# Designing an antibody against a Christensenella hemerythrin family protein

Target, a hemerythrin family protein from Christensenella: MIDSEHRQLFQAISNLLDACSQGKGRTQIETTIQFLNNYVGKHFSGEERLQMESKYSDYPAHKRFRDGYKQKMAQVTNELTVNGVNVSSVDKVNEAAGLLVAHIHTEDKRLA

Starting antibody Fv, numbered sequentially along each chain: VH: EVQLLQSGAELVRPGALVKLSCKASGFIYSGNFIHWVKQRPEQGLEWFGWIILRYGVPIYDPKFQGKASITADTSSNTAYLQLSSLTSEDTAVYYCAGQQLIGTGLQYWGQGTSVTVSS VL: DVLMTQTPLSLPVSLGDQASISCRSSQSVDEKNTLTFFEWYLQKPGQSPKLLIYKISNRASGVPDRFSGSGSGTDFTLKISRVEAEDLGVYYCFQFRNGLGTFGGGTKLEIK

Predicted complex (target, then binder):
Amino acid sequence: MIDSEHRQLFQAISNLLDACSQGKGRTQIETTIQFLNNYVGKHFSGEERLQMESKYSDYPAHKRFRDGYKQKMAQVTNELTVNGVNVSSVDKVNEAAGLLVAHIHTEDKRLA
Amino acid sequence: EVQLLQSGAELVRPGALVKLSCKASGFIYSGNFIHWVKQRPEQGLEWFGWIILRYGVPIYDPKFQGKASITADTSSNTAYLQLSSLTSEDTAVYYCAGQQLIGTGLQYWGQGTSVTVSS
Amino acid sequence: DVLMTQTPLSLPVSLGDQASISCRSSQSVDEKNTLTFFEWYLQKPGQSPKLLIYKISNRASGVPDRFSGSGSGTDFTLKISRVEAEDLGVYYCFQFRNGLGTFGGGTKLEIK
């Protein structure tokens, strides 16, 4: 279910934000990032497949958002891996969380 | 020091348009979230929308869609609220409220902007 | 649409009393397919609202430990263990659910 995947994605981002703010060890942060990146990739691939099969008219705009979000998560992953936890890396995680919330809102309107 | 500074009071006629501002400063994180809250005289708080300041992406309560337009100028860290087709129902104090990290609540509040719609 | 019902509407107390304010949501914050946050705010006369509690039970910075939040599902409670004069005002619960926020109707805490 798409909504169940949304909750799992947000929980992973929330855990990442909590881990970053608490200064948890590098291994735990990296494990959480890998988990999140896998879920984002799987979730957006599933959405893209459904939209292509239904010939969804807004597909190009939604694909642009999804590709941009994947690219942002790659930047966050690299930032945390190379530079560790700092103001810039936490800011990028927070931006990704905000964009995901906006995406979930859009999905709710389509289901309603 | 984190601050949200709102524009001054407005006295406007019915049917007019007004644009309010909310300038954010002192935030540690650039991915700020600005929410807008309405409070009519002697009434409770009514949330009606938010914006991701960096990206200019607004979300609205459906009841306010068409009435309210929320925008942002990322170069000045300023959110805007535009209200159109004003009526007496729009007479209220309008607050902006901010959070630096999603899920941590609306920690920072502007002083409020009073809008009075009178004929 | 989310409905947030606060009780009581007015709560007269003596200084030093314990106070308890209830909030009921029409939509569960524990629903596994939703992304939601629950918060408490205080607005003193002539002032902007102030965050007291976020994520149900976390006190915001500078909030005294006599304030505590609890609850789950649809039922939430704010408790003040020993009411002081500075605690007087109107208390609001708030739910941010899938990108949309809803305030409760408010509870006025006042000296009898």
């Amino acid at each position: 279910m798409i909504d169940s995947e949304h909750r799992q994605l947000f929980q992973a981002i929330s855990n990442l934000l909590d881990a970053c703010s608490q200064g948890k060890g590098r291994t735990q942060i990296e494990t959480t990032i890998q988990f999140l990146n896998n879920y984002v990739g799987k979730h957006f691939s599933g959405e893209e497949r459904l939209q292509m099969e239904s010939k969804y008219s807004d597909y190009p705009a939604h694909k642009r958002f999804r590709d941009g979000y994947k690219q942002k998560m790659a930047q966050v992953t690299n930032e945390l891996t190379v530079n560790g936890v700092n103001v810039s890396s936490v800011d990028k995680v927070n931006e990704a969380a905000g964009l995901l919330v906006a995406h979930i809102h859009t999905e709710d309107k389509r289901l309603a | 020091e984190v601050q949200l500074l709102q524009s001054g009071a407005e006295l406007v006629r019915p049917g007019a348009l007004v644009k309010l501002s909310c300038k954010a400063s002192g935030f540690i994180y650039s991915g700020n979230f600005i929410h807008w809250v309405k409070q009519r005289p002697e009434q409770g708080l009514e949330w009606f929308g938010w914006i991701i300041l960096r990206y200019g992406v607004p979300i609205y309560d459906p009841k306010f869609q068409g009435k309210a337009s929320i925008t942002a100028d990322t170069s000045s860290n300023t959110a805007y609220l535009q209200l159109s087709s004003l009526t007496s129902e729009d007479t209220a104090v309008y607050y902006c409220a901010g959070q630096q990290l999603i899920g941590t609540g609306l920690q920072y509040w502007g002083q409020g902007t009073s809008v009075t719609v009178s004929s | 649409d989310v409905l947030m019902t606060q009780t009581p509407l007015s709560l007269p107390v003596s200084l030093g009393d314990q106070a308890s304010i209830s909030c009921r949501s029409s939509q569960s914050v524990d629903e596994k397919n939703t992304l939601t946050f629950f918060e408490w705010y205080l607005q003193k006369p002539g002032q902007s609202p102030k965050l007291l509690i976020y994520k149900i039970s976390n006190r915001a910075s500078g909030v005294p430990d006599r304030f505590s939040g609890s609850g789950s599902g649809t039922d939430f409670t704010l408790k003040i263990s020993r009411v002081e004069a500075e605690d007087l005002g109107v208390y609001y619960c708030f739910q941010f659910r899938n990108g949309l926020g809803t305030f409760g109707g408010g509870t006025k805490l006042e000296i009898k």

All structures and binding effects described here are computed, not measured.

## 1. CDR-H1 and CDR-L1

What follows from changing heavy-chain phenylalanine 33 to tyrosine, light-chain asparagine 33 to tyrosine and light-chain threonine 34 to serine? Predicted binding is essentially unchanged. Neither antibody can be placed reliably on the target, so there are no contacts to compare. The starting sequence remains the working design.

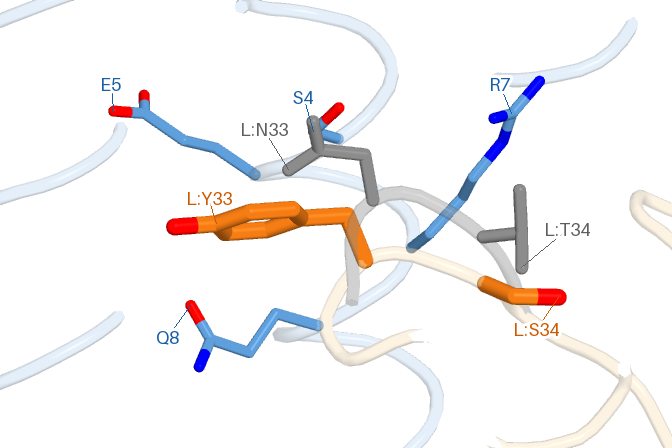
Light-chain asparagine 33 to tyrosine and threonine 34 to serine near target Arg7 and Gln8, with old side chains (overlaid on the new pose) gray, new ones orange and the target blue. Here and below, any dashes link polar atoms that lie close in one sampled model; the text follows the consensus of the predictions, so the two can differ.

## 2. CDR-H1 and CDR-H3

What about heavy-chain serine 30 to histidine and glycine 103 to tryptophan? This antibody is expected to be a much stronger binder and becomes the working design.

A well-defined pose emerges. Heavy-chain His30 hydrogen-bonds to target Asp91 through both backbone and side chain, while heavy-chain Trp103 rests against target Leu17, Ser21 and Val90. A polar ring suits the carboxylate and a broad aromatic ring suits the largely nonpolar patch, so either or both may provide the anchor.

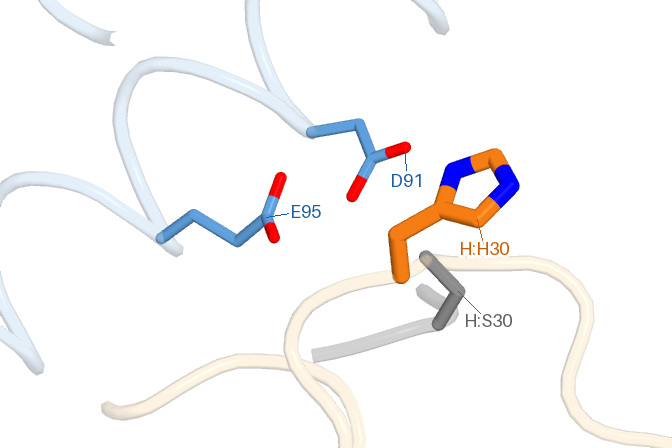
Heavy-chain serine 30 to histidine, with target Asp91 and Glu95.

## 3. Heavy-chain 29, 30 and 102

How do heavy-chain tyrosine 29 to leucine, histidine 30 to lysine and isoleucine 102 to serine fare? They are predicted to be very damaging and are dropped.

The pose becomes uncertain. Besides replacing His30, this step removes heavy-chain Tyr29 from target Val87 and Asp91, and heavy-chain Ile102 from target Leu17. Small, polar serine is probably a poor partner for that leucine.

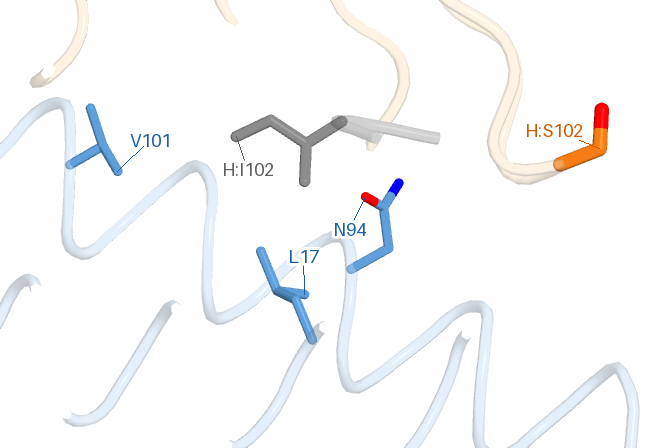
Heavy-chain isoleucine 102 to serine, overlaid on the earlier pose, with target Leu17, Asn94 and Val101.

## 4. CDR-H3 and CDR-L1

Suppose heavy-chain leucine 101 goes to glycine, heavy-chain isoleucine 102 to phenylalanine and light-chain asparagine 33 to glycine? Predicted binding is improved, and all three join the working design.

Heavy-chain Phe102 keeps isoleucine's contact with target Leu17 and backbone hydrogen bond to Asn94, and also reaches Ala97, Gly98 and Val101. Its ring plausibly covers this nonpolar surface better. Heavy-chain Gly101 gives up packing on target Val90 and only grazes Asn94. Light-chain Gly33 loses packing on target Arg7 and Gln11 but retains the backbone bond to Gln11.

Elsewhere, heavy-chain Tyr55 gains a hydrogen bond to target Lys72, while heavy-chain Phe33, Trp50 and Gln100 lose contacts. No single mutation can take the credit.

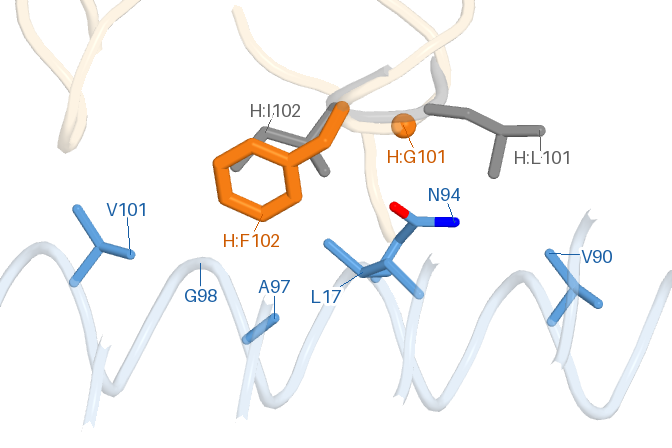
Heavy-chain isoleucine 102 to phenylalanine and leucine 101 to glycine, with target Leu17, Val90, Asn94, Ala97, Gly98 and Val101.

## 5. Heavy-chain 29 and 55, light-chain 35

What happens with heavy-chain tyrosine 29 to serine, heavy-chain tyrosine 55 to tryptophan and light-chain leucine 35 to tyrosine? The calculation strongly disfavors them, so the working design stands.

No dependable pose remains. Light-chain Leu35 had nestled against target Phe10, Ile13, Ser14 and Leu17, where tyrosine may fit poorly. The heavy chain also loses the ring beside target Val87 and the hydroxyl that bonded to Lys72.

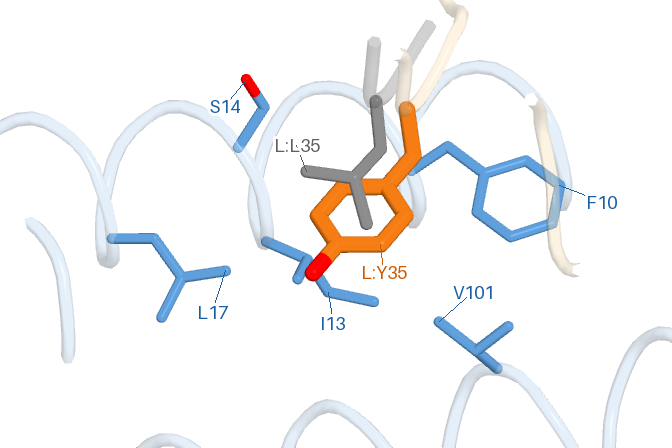
Light-chain leucine 35 to tyrosine, with target Phe10, Ile13, Ser14 and Leu17.

## 6. CDR-H2, CDR-L1 and CDR-L2

And heavy-chain isoleucine 59 to tyrosine, light-chain glutamate 31 to tyrosine and light-chain lysine 55 to histidine? The result is expected to be a far weaker binder and is set aside.

Its placement is unresolved. Heavy-chain Ile59 had lain against target Val101, Ala102 and His105. Light-chain Glu31 had formed a salt bridge with target Arg7, which tyrosine cannot do, and light-chain Lys55 had hydrogen-bonded to target Ser21. Any of these losses could matter.

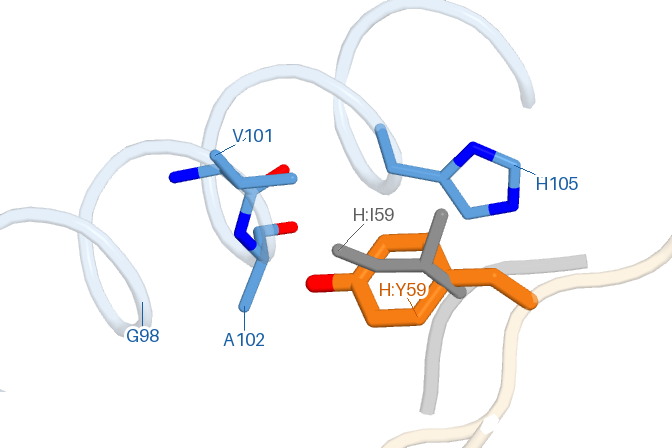
Heavy-chain isoleucine 59 to tyrosine, with target Val101, Ala102 and His105.

## 7. Heavy-chain 55 and 102, light-chain 99

What comes of heavy-chain tyrosine 55 to glycine, heavy-chain phenylalanine 102 to isoleucine and light-chain glycine 99 to tyrosine? Predicted binding is sharply reduced, and none is kept.

The antibody shifts. Heavy-chain Gly55 abandons target Lys72, Glu95 and Leu99, and heavy-chain Ile102 touches only Leu17. Light-chain Tyr99 now meets target Phe10 and Val101, and heavy-chain Arg54 pairs with target Asp91, but these gains apparently cannot compensate.

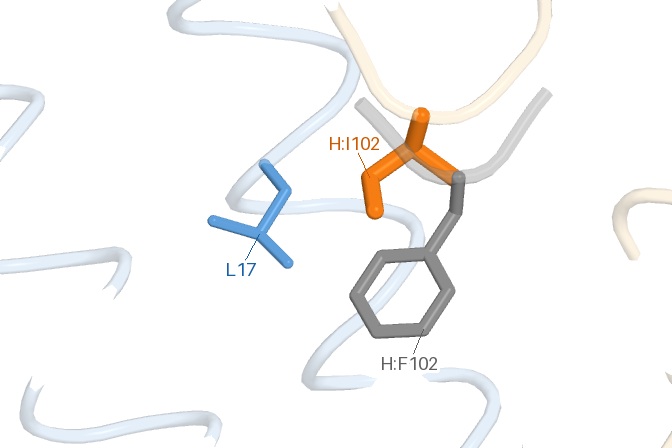
Heavy-chain phenylalanine 102 to isoleucine, the old binder overlaid on the new pose, with target Leu17.

## 8. Hydroxyl groups

How does the model respond to heavy-chain tyrosine 55 to phenylalanine, heavy-chain phenylalanine 102 to tyrosine and light-chain glycine 99 to serine? The combination is predicted to be highly damaging and is discarded.

The changes look small, yet the pose is no longer credible. Heavy-chain Phe55 cannot hydrogen-bond to target Lys72, and heavy-chain Tyr102 may push a hydroxyl into nonpolar surroundings. Light-chain Gly99 had only brushed target Val101 and His105.

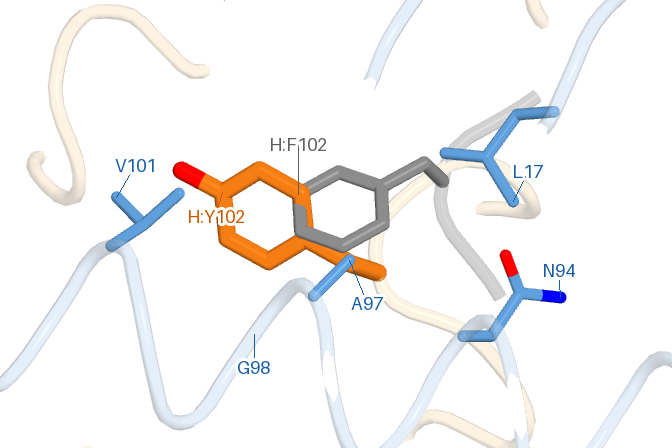
Heavy-chain phenylalanine 102 to tyrosine, with target Leu17, Ala97, Gly98 and Val101.

## 9. CDR-H2, CDR-L1 and CDR-L3

What of heavy-chain isoleucine 52 to glutamate, light-chain glycine 33 to histidine and light-chain leucine 100 to isoleucine? They are heavily disfavored by the calculation and left behind.

The antibody finds no settled position. Heavy-chain Ile52 had covered target Gly98 and Leu99, where burying a charge is probably costly. The light-chain mutations may also disturb the backbone bond to target Gln11 and the packing on His105.

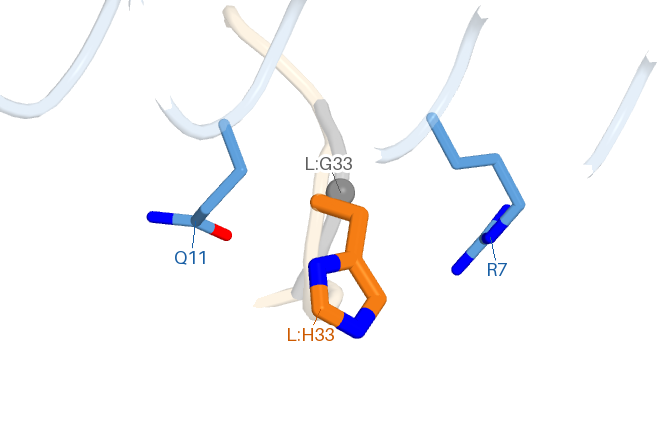
Light-chain glycine 33 to histidine, overlaid on the earlier pose, with target Arg7 and Gln11.

## 10. Heavy-chain 55, light-chain 33 and 35

Where do heavy-chain tyrosine 55 to leucine, light-chain glycine 33 to arginine and light-chain leucine 35 to methionine lead? Predicted binding is greatly reduced, leaving the working design as it is.

The pose is again doubtful. Leucine offers target Lys72 no hydrogen bond, arginine brings a like charge near target Arg7, and flexible methionine may fit less snugly beside target Phe10.

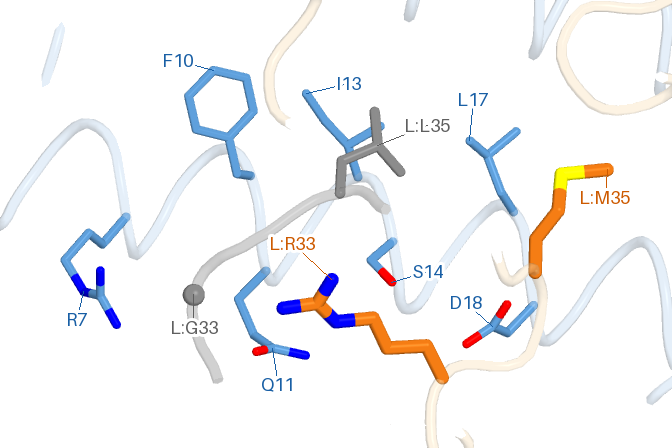
Light-chain leucine 35 to methionine and glycine 33 to arginine, overlaid on the earlier pose, with target Arg7, Phe10, Gln11 and Ile13.

## 11. Heavy-chain 30 and light-chain 33

What is the effect of heavy-chain histidine 30 to asparagine with light-chain glycine 33 to aspartate? A much weaker binder is expected, and the pair is rejected.

The old residues had hydrogen-bonded to target Asp91 and Gln11, respectively. Their replacements could in principle do likewise, so contacts alone do not explain why the pose dissolves.

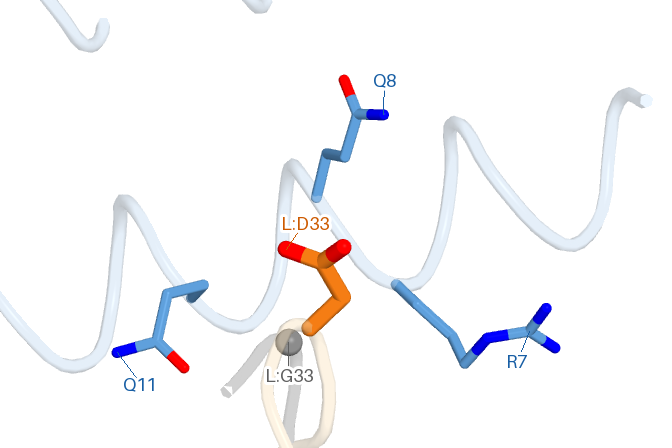
Light-chain glycine 33 to aspartate, with target Arg7, Gln8 and Gln11.

## 12. CDR-H2 and CDR-L3

What if heavy-chain isoleucine 59 goes to glutamine, light-chain glycine 99 to lysine and light-chain leucine 100 to valine? This is predicted to be severely damaging and is not adopted.

No trustworthy pose results. All three positions border target His105. Glutamine and lysine add polarity near target Val101, while the shorter valine may fall short of the histidine.

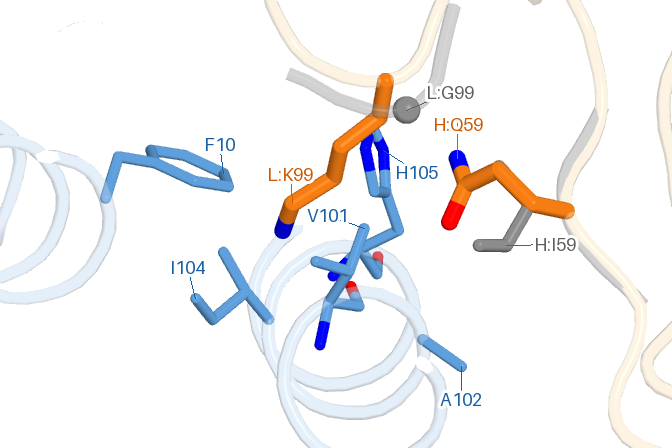
Heavy-chain isoleucine 59 to glutamine and light-chain glycine 99 to lysine, overlaid on the earlier pose, with target Val101, Ala102 and His105.

## 13. CDR-H1 and CDR-H2

How about heavy-chain asparagine 32 to phenylalanine, valine 57 to isoleucine and proline 58 to alanine? The calculation favors them, and they enter the working design.

Heavy-chain positions 32 and 58 make no lasting target contact before or after, and Ile57 merely skims target Leu99 as well as Ala102. Heavy-chain His30 gains packing on target Glu95, while heavy-chain Arg54 loses its salt bridge there and Ile59 leaves target Val101. These contacts do not explain the gain, which might reflect loop shape.

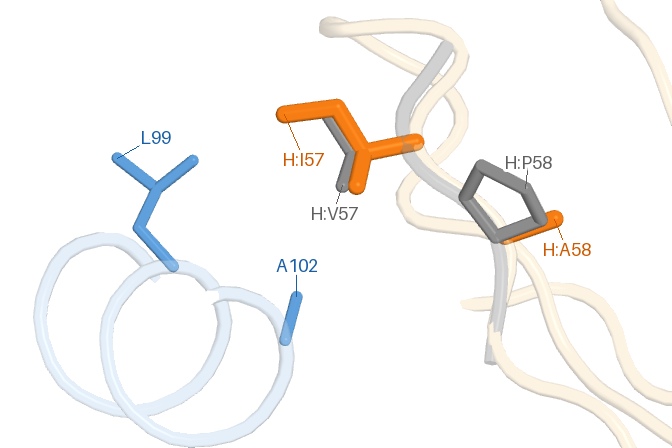
Heavy-chain valine 57 to isoleucine and proline 58 to alanine, with target Leu99 and Ala102.

## 14. Heavy-chain 102 and light-chain 35

What do heavy-chain phenylalanine 102 to isoleucine and light-chain leucine 35 to isoleucine do? Predicted binding is reduced by a wide margin, so neither is retained.

Heavy-chain Ile102 still holds target Leu17 and Asn94 but misses Ala97 and Gly98. Light-chain Ile35 keeps target Phe10 and Ile13 but loses Ser14, and light-chain Asn98 loses its backbone bond to target His105. Shape seems to matter beyond hydrophobicity.

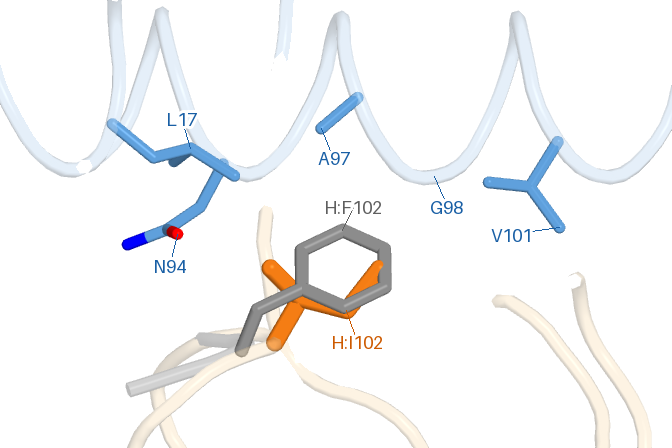
Heavy-chain phenylalanine 102 to isoleucine, with target Leu17, Asn94, Ala97 and Gly98.

## What the target wants

The best design carries the mutations from steps 2, 4 and 13 and is expected to be a far stronger binder than the start: VH: EVQLLQSGAELVRPGALVKLSCKASGFIYHGFFIHWVKQRPEQGLEWFGWIILRYGIAIYDPKFQGKASITADTSSNTAYLQLSSLTSEDTAVYYCAGQQGFWTGLQYWGQGTSVTVSS VL: DVLMTQTPLSLPVSLGDQASISCRSSQSVDEKGTLTFFEWYLQKPGQSPKLLIYKISNRASGVPDRFSGSGSGTDFTLKISRVEAEDLGVYYCFQFRNGLGTFGGGTKLEIK

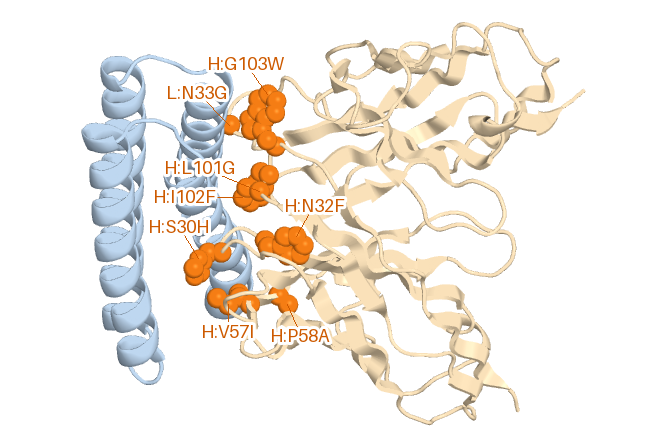
The final complex, with the target pale blue, the binder pale orange and mutated side chains as orange spheres.

The predictions favor well-fitted nonpolar side chains on the target's helices: heavy-chain Phe102 and Trp103 around target Leu17, light-chain Leu35 against target Phe10 and Ile13, heavy-chain Ile52 over target Gly98 and Leu99, and heavy-chain Ile59 and light-chain Leu100 beside target His105.

Around these, they favor heavy-chain Tyr29 and His30 at target Asp91, heavy-chain Tyr55 bonding to target Lys72 and Glu95, and light-chain Gly33 with its backbone at target Gln11. Light-chain Glu31 and Lys55 supply opposite charges for target Arg7 and Asp18.

They disfavor adding polarity to the nonpolar patches, replacing heavy-chain Tyr55 and even conservative swaps at the packed positions. Because every step combines mutations, each of these preferences remains an inference.